A minibinder against a Pseudomonadota acyltransferase

The target is an acyltransferase from Pseudomonadota, possibly a single domain of it, with the sequence: MHYSRPSDFERFVLKEDSDSVEVDTSEACRLAAFSMLRQAARSVEIVSRGLDPQIYDNAEFCDAVSQLVVGSRRARVRVLIRDVEPVVKSGHRLVPIAQRLPTFIELRVPAREYDEYNSAFLVVDGAGVIYRRLSDRFEATVNFNNPHMARDLVRQFEEMWQTAVPDINLRRSHL

The starting design is a minibinder of 66 residues: MPIDPEEMSEEDVRELFPRVRAAILARGEEVDDESIVRVLEDEHSADRSNPDFMWLFAFLLYLAAH

Predicted complex (target, then binder):
């Protein structure tokens, strides 16, 4: 039996705990994402429809992203956003951070040939995974140490990333 | 004050931050990303193409928020 309780993710250790946990709420996804990010040391890959505000648009997650960058000069956070309209319209706390620190945090839009890609995921340090088969739902598999799955997801990410481009509205000049 | 981001440790940045903050406040400015960059540019250490400079900037900004 799998549980989606906040305290359960507080005790999970990135790259050590290989249990798969099934969750189905945005709150469980948010707590899992925070717990993984606060343990990150090098790499984060995110595939999202609209940067999942219920998961990522909060102070705890965004502070963890900042701490990753501060703690490692080689750290990189890369984010694919398939639908930027909600992000531009409503804002997102990660966007101004990425705009100020583009060496470390990059946001791109996949090419239109990937319009039918419907999944969403987070990979941390090539091991931690939060995978949602449908990007508009919160049913997810959470695993703090699944390098095989992480590698497969990162390959999918890299394929989309190579032709992805920054969005002009997310890089808007203040002039 | 000479700043060499390639050779700075976390401890060095934590020791630097109060001096950067004091310089900003002495200018009558708020501590934010623009004022931090301005102080770093005035000390001739700004190079946005240099990852070590960007790390220094990210760390100072983090310290300003905490």
């Amino acid at each position: 039996m799998h549980y989606s309780r906040p305290s359960d993710f507080e005790r999970f250790v990135l790259k050590e705990d290989s249990d798969s946990v099934e969750v189905d709420t945005s709150e469980a996804c948010r707590l899992a994402a925070f717990s993984m990010l606060r343990q990150a040391a090098r790499s984060v890959e995110i595939v999202s429809r609209g940067l999942d505000p219920q998961i990522y648009d909060n102070a705890e997650f965004c502070d963890a992203v900042s701490q990753l960058v501060v703690g490692s000069r080689r750290a990189r956070v890369r984010v694919l956003i398939r639908d930027v309209e909600p992000v531009v319209k409503s804002g997102h706390r990660l966007v101004p951070i990425a705009q100020r620190l583009p060496t470390f945090i990059e946001l791109r839009v996949p090419a239109r040939e990937y319009d039918e890609y419907n999944s969403a995921f987070l990979v941390v340090d090539g091991a931690g995974v939060i995978y949602r088969r449908l990007s508009d739902r919160f049913e997810a598999t959470v695993n703090f140490n699944n390098p095989h799955m992480a590698r497969d997801l990162v390959r999918q990410f890299e394929e989309m990333w190579q032709t992805a481009v920054p969005d002009i509205n997310l890089r808007r000049s203040h002039l | 004050m000479p700043i060499d981001p390639e050779e700075m440790s976390e401890e060095d940045v934590r020791e630097l931050f109060p001096r950067v903050r004091a310089a900003i406040l002495a200018r009558g400015e708020e501590v934010d990303d623009e004022s931090i960059v301005r102080v770093l540019e005035d000390e001739h250490s700004a190079d946005r193409s240099n990852p070590d400079f960007m790390w220094l900037f990210a760390f100072l900004l983090y310290l300003a928020a905490h």

The target site combines helical residues (D63, S66, Q67, V69, V70 and R100), one strand residue (R76) and loop residues (S72, R73, L101, T103, F104 and L175). It offers nonpolar surface through its valines, leucines and phenylalanine, and polar partners that include three arginines and an aspartate. All structures and outcomes here come from comparing computed predictions, and none has been measured. Each round applies one or more mutations to the best design so far, called the template. The first template is the starting design, which cannot be placed on the target with confidence.

Round 1 makes M54F in helix 3 of the binder, with no predicted gain or loss in binding. The phenylalanine is modelled against target F104 and L175, reasonable company for an aromatic ring. The methionine has no reliable pose for comparison, however, and these plausible contacts do not lift the design. The template keeps M54.

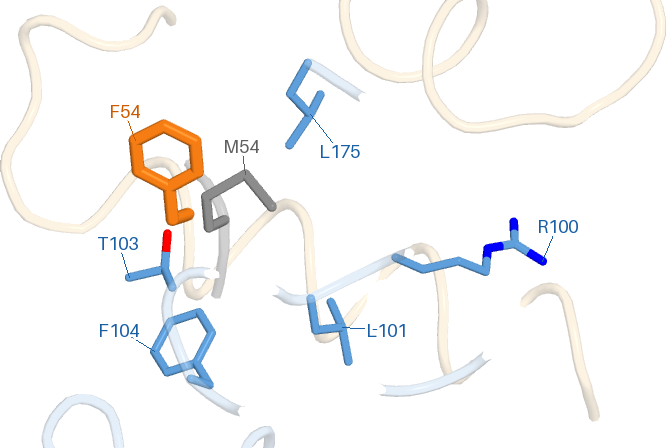
M54F near target R100, L101, T103, F104 and L175, with the old side chain in gray, the new one in orange and target residues in blue. In every panel, a dashed line is a polar contact in that particular model; the text counts only contacts that most of the models share.

In round 2, V37M in helix 2 is predicted to favor binding strongly. The binder now has a defined pose, yet M37 makes no consistent contact with the target, so direct contacts do not explain the gain. The longer side chain may fill space between the binder's own helices, and methionine generally suits a helix better than beta-branched valine does. The variant becomes the template.

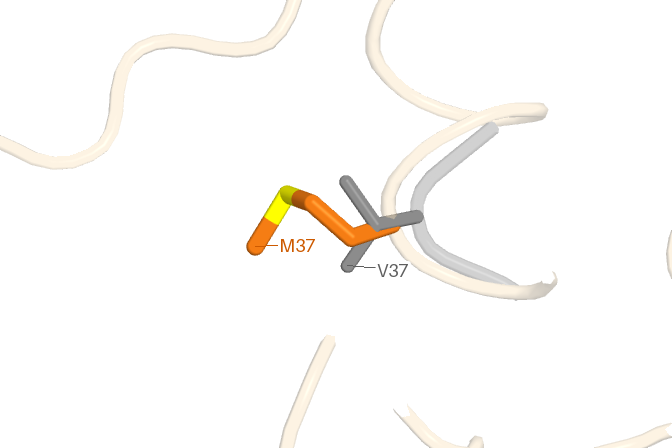
V37M, with no target residue near enough to be drawn.

Round 3 sets D33E, also in helix 2, against the template, and its computed binding is far inferior. D33 rests against target R100. Glutamate, one methylene longer, keeps that contact, forms a salt bridge with the arginine and reaches target L175, which binder F57 now meets as well. These apparent gains leave the loss unexplained, and they show that a new salt bridge need not improve a design. D33 stays.

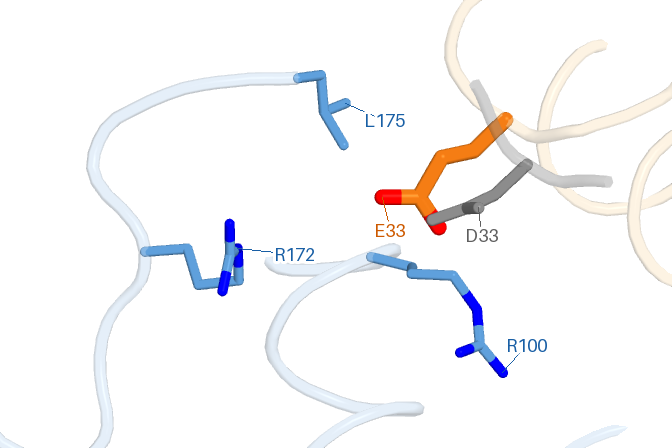
D33E with target R100, R172 and L175.

Round 4 combines S9N/D42E/A65E, and the variant is kept, being predicted to bind better. Binder positions 9, in a loop, and 42, in helix 2, have no lasting contact with the target before or after. In helix 3, A65 has none either, but E65 forms a salt bridge with target R100. Meanwhile binder R48 loses its contact with target L175. The new charge pair is a plausible source of the gain, although the round does not isolate it. All three mutations enter the template.

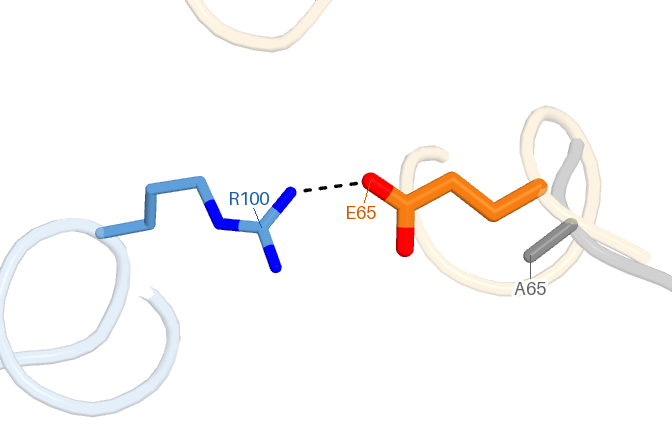
A65E with target R100.

In round 5, E7K in the binder's N-terminal loop has an essentially neutral influence on modelled binding. Neither side chain engages the target steadily, which may be why reversing the charge matters so little. Elsewhere binder R48 gains a hydrogen bond to the backbone of target L175, without evident benefit. The template is unchanged.

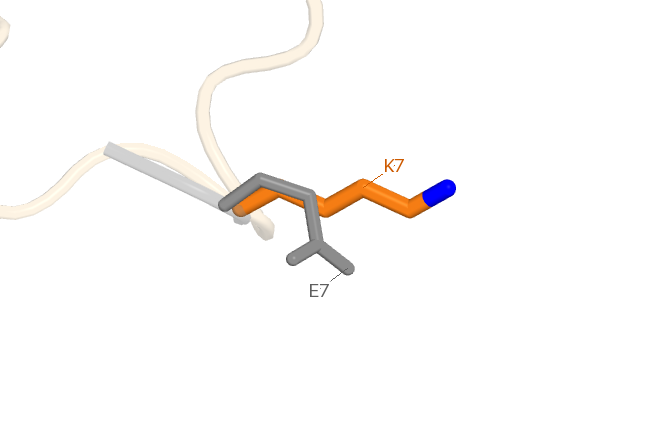
E7K, with no target residue close enough to appear.

Round 6 compares E10D, in helix 1, with the template and finds their predicted binding about equal. The mutation shortens the side chain while preserving its charge, and neither acid has a stable partner on the target, so there is presumably little to disturb. E10 is retained.

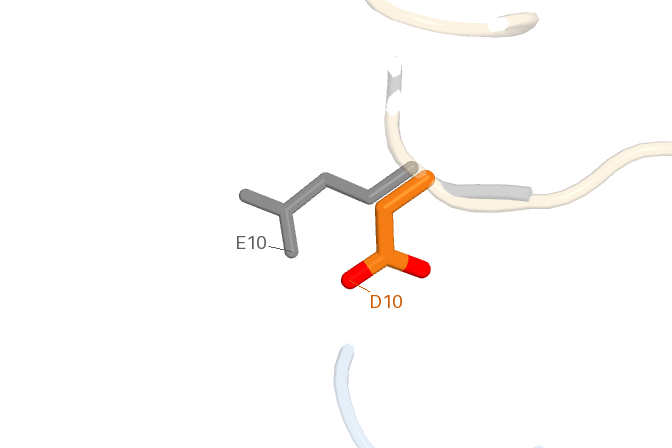
E10D, with no target residue within drawing distance.

Round 7 makes Y62S in helix 3, and the variant is dropped, with far worse binding predicted. The tyrosine lies across target S66, Q67 and V70, covering a stretch of helix. Serine can hydrogen-bond to Q67 but is too small to cover that surface, and binder H66 also loses its hydrogen bond to target D63. The likely reading is that a small polar group cannot replace the broad fit of the ring, which may also help position the binder's C-terminus.

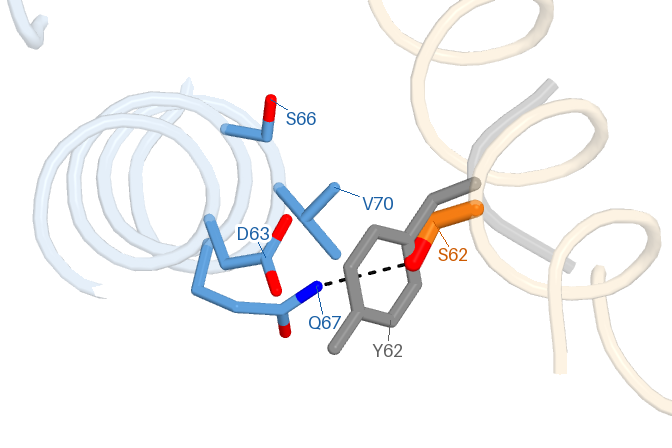
Y62S with target D63, S66, Q67 and V70.

In round 8, E34V in helix 2 neither favors nor disfavors computed binding to any clear degree. The glutamate has no persistent target contact, and the valine only grazes target H174. So marginal a touch probably buries too little surface to reward a nonpolar side chain. The template keeps E34.

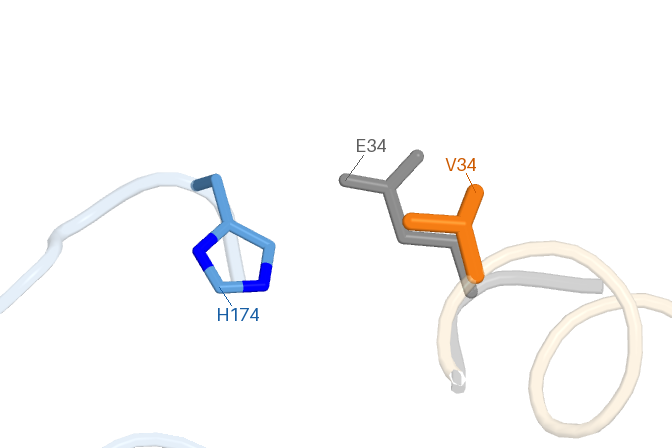
E34V with target H174.

Round 9 sets H66M, at the binder's C-terminus, against the template, and predicted binding proves much weaker. The histidine hydrogen-bonds to target D63, whereas methionine has no side-chain donor to offer a carboxylate and finds no other steady partner. This suggests that the polar link matters even though it comes from the last residue of the chain. H66 stays.

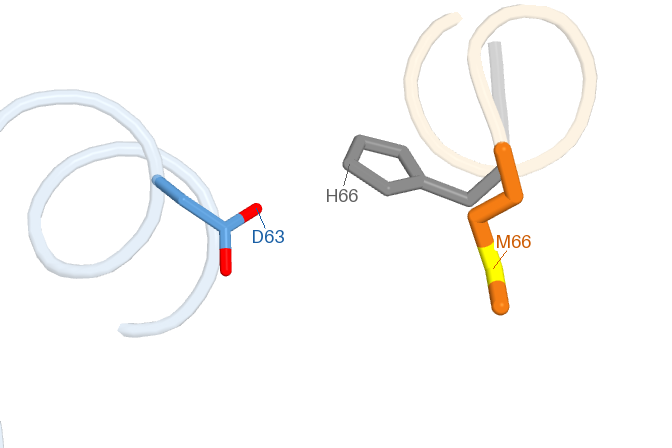
H66M with target D63.

Round 10 makes F59V in helix 3, and the variant is predicted to bind better, becoming the new template. Both side chains sit against target V70, but with valine in place, binder W55 gains a hydrogen bond to the backbone of target V69. The smaller residue may preserve the nonpolar contact while letting the tryptophan, one helical turn away, settle more closely onto the target.

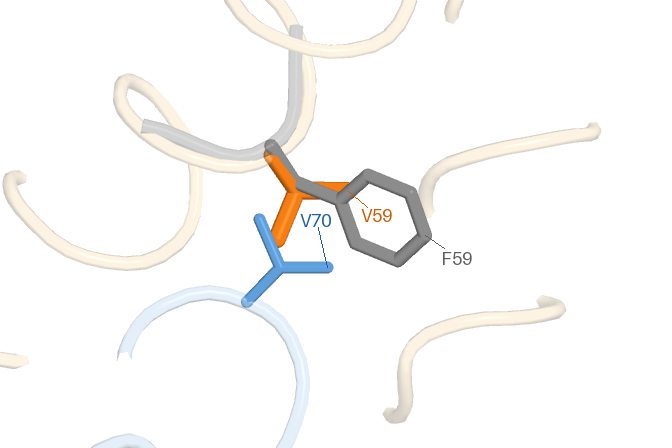
F59V with target V70.

In round 11, M8D/P51I/W55I strongly disfavors predicted binding. In the template, the backbone of loop residue M8 hydrogen-bonds to target R73, and P51 in helix 3 brushes target R76, T103 and F104. W55 lies against target R73 and F104 and hydrogen-bonds to the backbone at V69 and V70. The variant can no longer be placed reliably. Isoleucine lacks both the flat ring and the NH donor of tryptophan, which makes W55I a natural suspect, but the other two mutations may share the blame. None is carried forward.

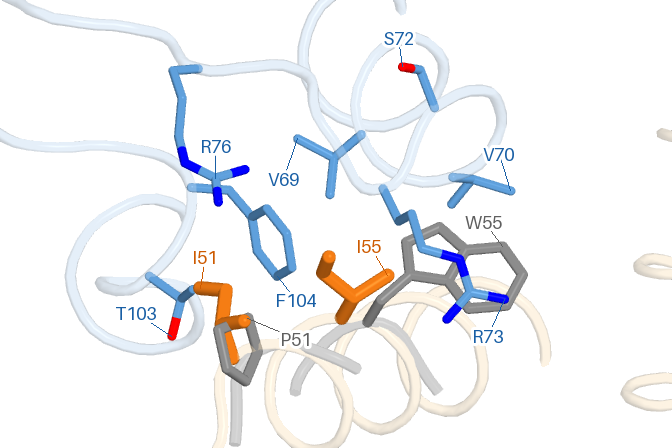
W55I and P51I, laid onto the template's pose, with target V69, V70, S72, R73, R76, T103 and F104.

Round 12 compares M54R/L61E/H66Y with the template, and its expected binding is far inferior. Beforehand, M54 nestles against target T103 and F104, L61 in the same helix leans on target R100, and H66 bonds to target D63. Afterwards there is no trustworthy pose. Putting two charges on a nonpolar face while replacing the histidine could spoil several contacts at once, though the effects cannot be separated. Any attraction between E61 and target R100 fails to rescue the combination, and the template stands.

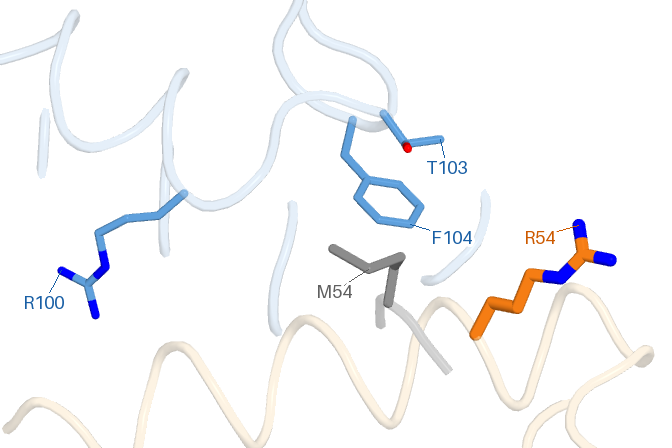
M54R with target R100, T103 and F104.

Round 13 combines E10A/D33E/E65R, and the variant is dropped, being predicted to bind worse. A10 gives up the faint touch that E10 now makes on target V70. E33 again contacts target R100 and L175, this time forming a salt bridge with target R172. At binder position 65, the salt bridge to R100 gives way to two positive charges close together. Repulsion is a reasonable explanation, but D33E is unfavorable by itself in round 3, so the loss cannot be assigned to E65R alone.

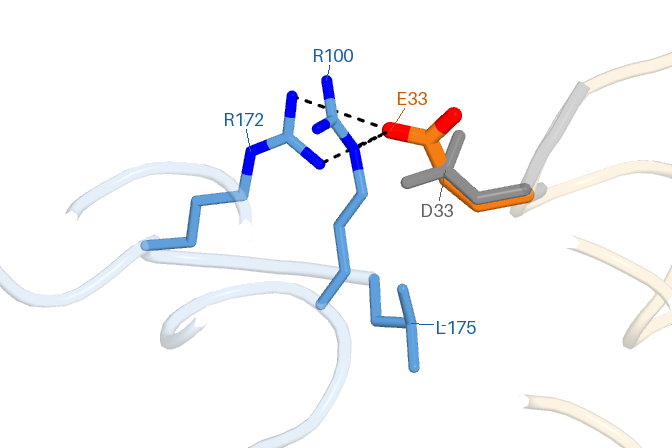
D33E beside target R100, R172 and L175.

In round 14, M54L in helix 3 is predicted to disfavor binding. Leucine meets target T103 and F104 just as methionine does, so the identity of the partners does not explain the loss. The flexible, unbranched methionine may simply fit this surface better. Phenylalanine is neutral in round 1, but against a starting design with no settled pose to lose. M54 is retained.

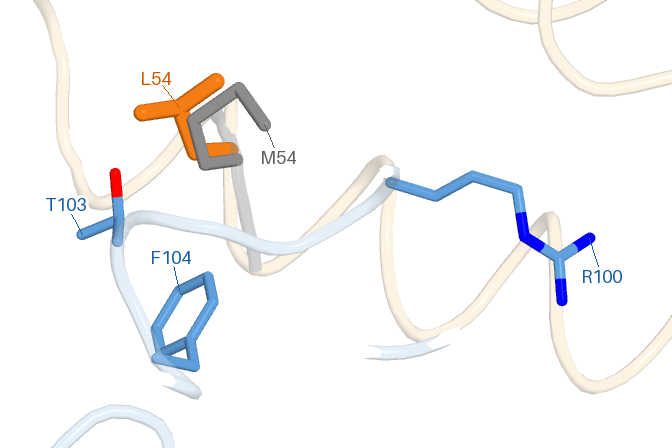
M54L with target R100, T103 and F104.

Round 15 sets E6K, in the N-terminal loop, against the template, and their computed binding is practically indistinguishable. Either side chain only skims target R73. Swapping an acid for a base near an arginine could be costly in a close pair, but this contact is probably too loose for charge to count. The template keeps E6.

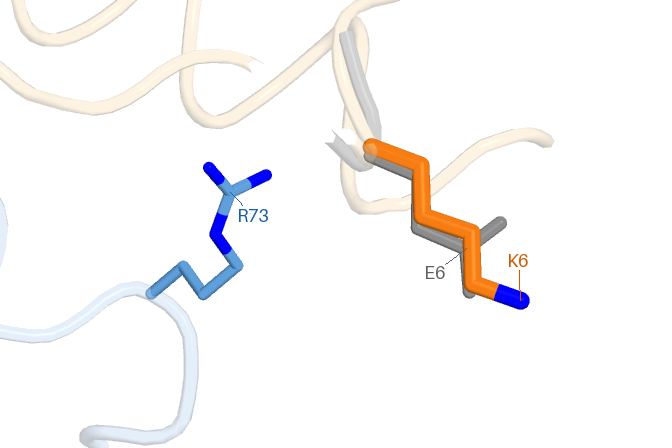
E6K with target R73.

The best design overall is the template from round 10, carrying S9N/V37M/D42E/F59V/A65E. Its interface is modelled with confidence, and it is predicted to bind far better than the starting design.

Its sequence is: MPIDPEEMNEEDVRELFPRVRAAILARGEEVDDESIMRVLEEEHSADRSNPDFMWLFAVLLYLAEH

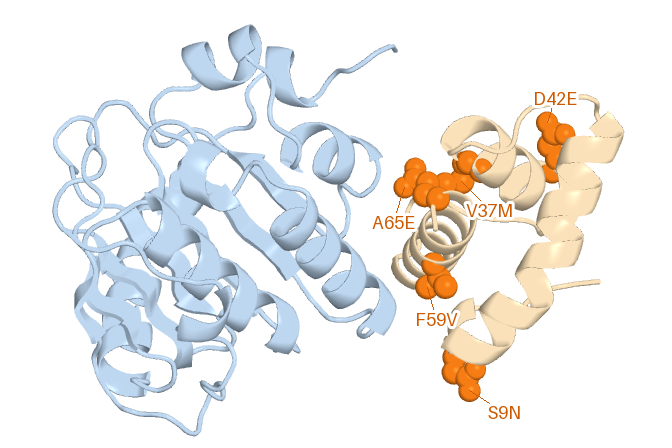
The whole final complex, with the target in pale blue, the binder in pale orange and the side chains that differ from the start as orange spheres.

Against this target, the predictions favor a binder whose helix 3 presents a mostly nonpolar face with polar groups at its ends. Tryptophan at 55 lies against target R73 and F104 and bonds to the backbone at V69 and V70. Tyrosine at 62 covers target S66, Q67 and V70 and, in the final design, hydrogen-bonds to D63 and Q67. Around these rings, methionine is preferred to leucine at 54 and valine to phenylalanine at 59, while binder F57 and A58 meet target L101, and binder L61 meets target R100.

Toward the edges, the favored design pairs binder D52 with target R73, E65 with target R100, and H66 with target D63. The backbone of binder P5 and M8 also holds R73. In helix 2, the predictions prefer aspartate to glutamate at 33, and strongly prefer methionine to valine at 37, although it lies off the interface. Single changes at binder positions 6, 7, 10 and 34 make little difference. The predictions argue against shrinking Y62 to serine or removing the hydrogen-bond donor at 66 and, less certainly because the mutations come in groups, against replacing W55, putting charges at 54 and 61, or setting a positive residue beside target R100.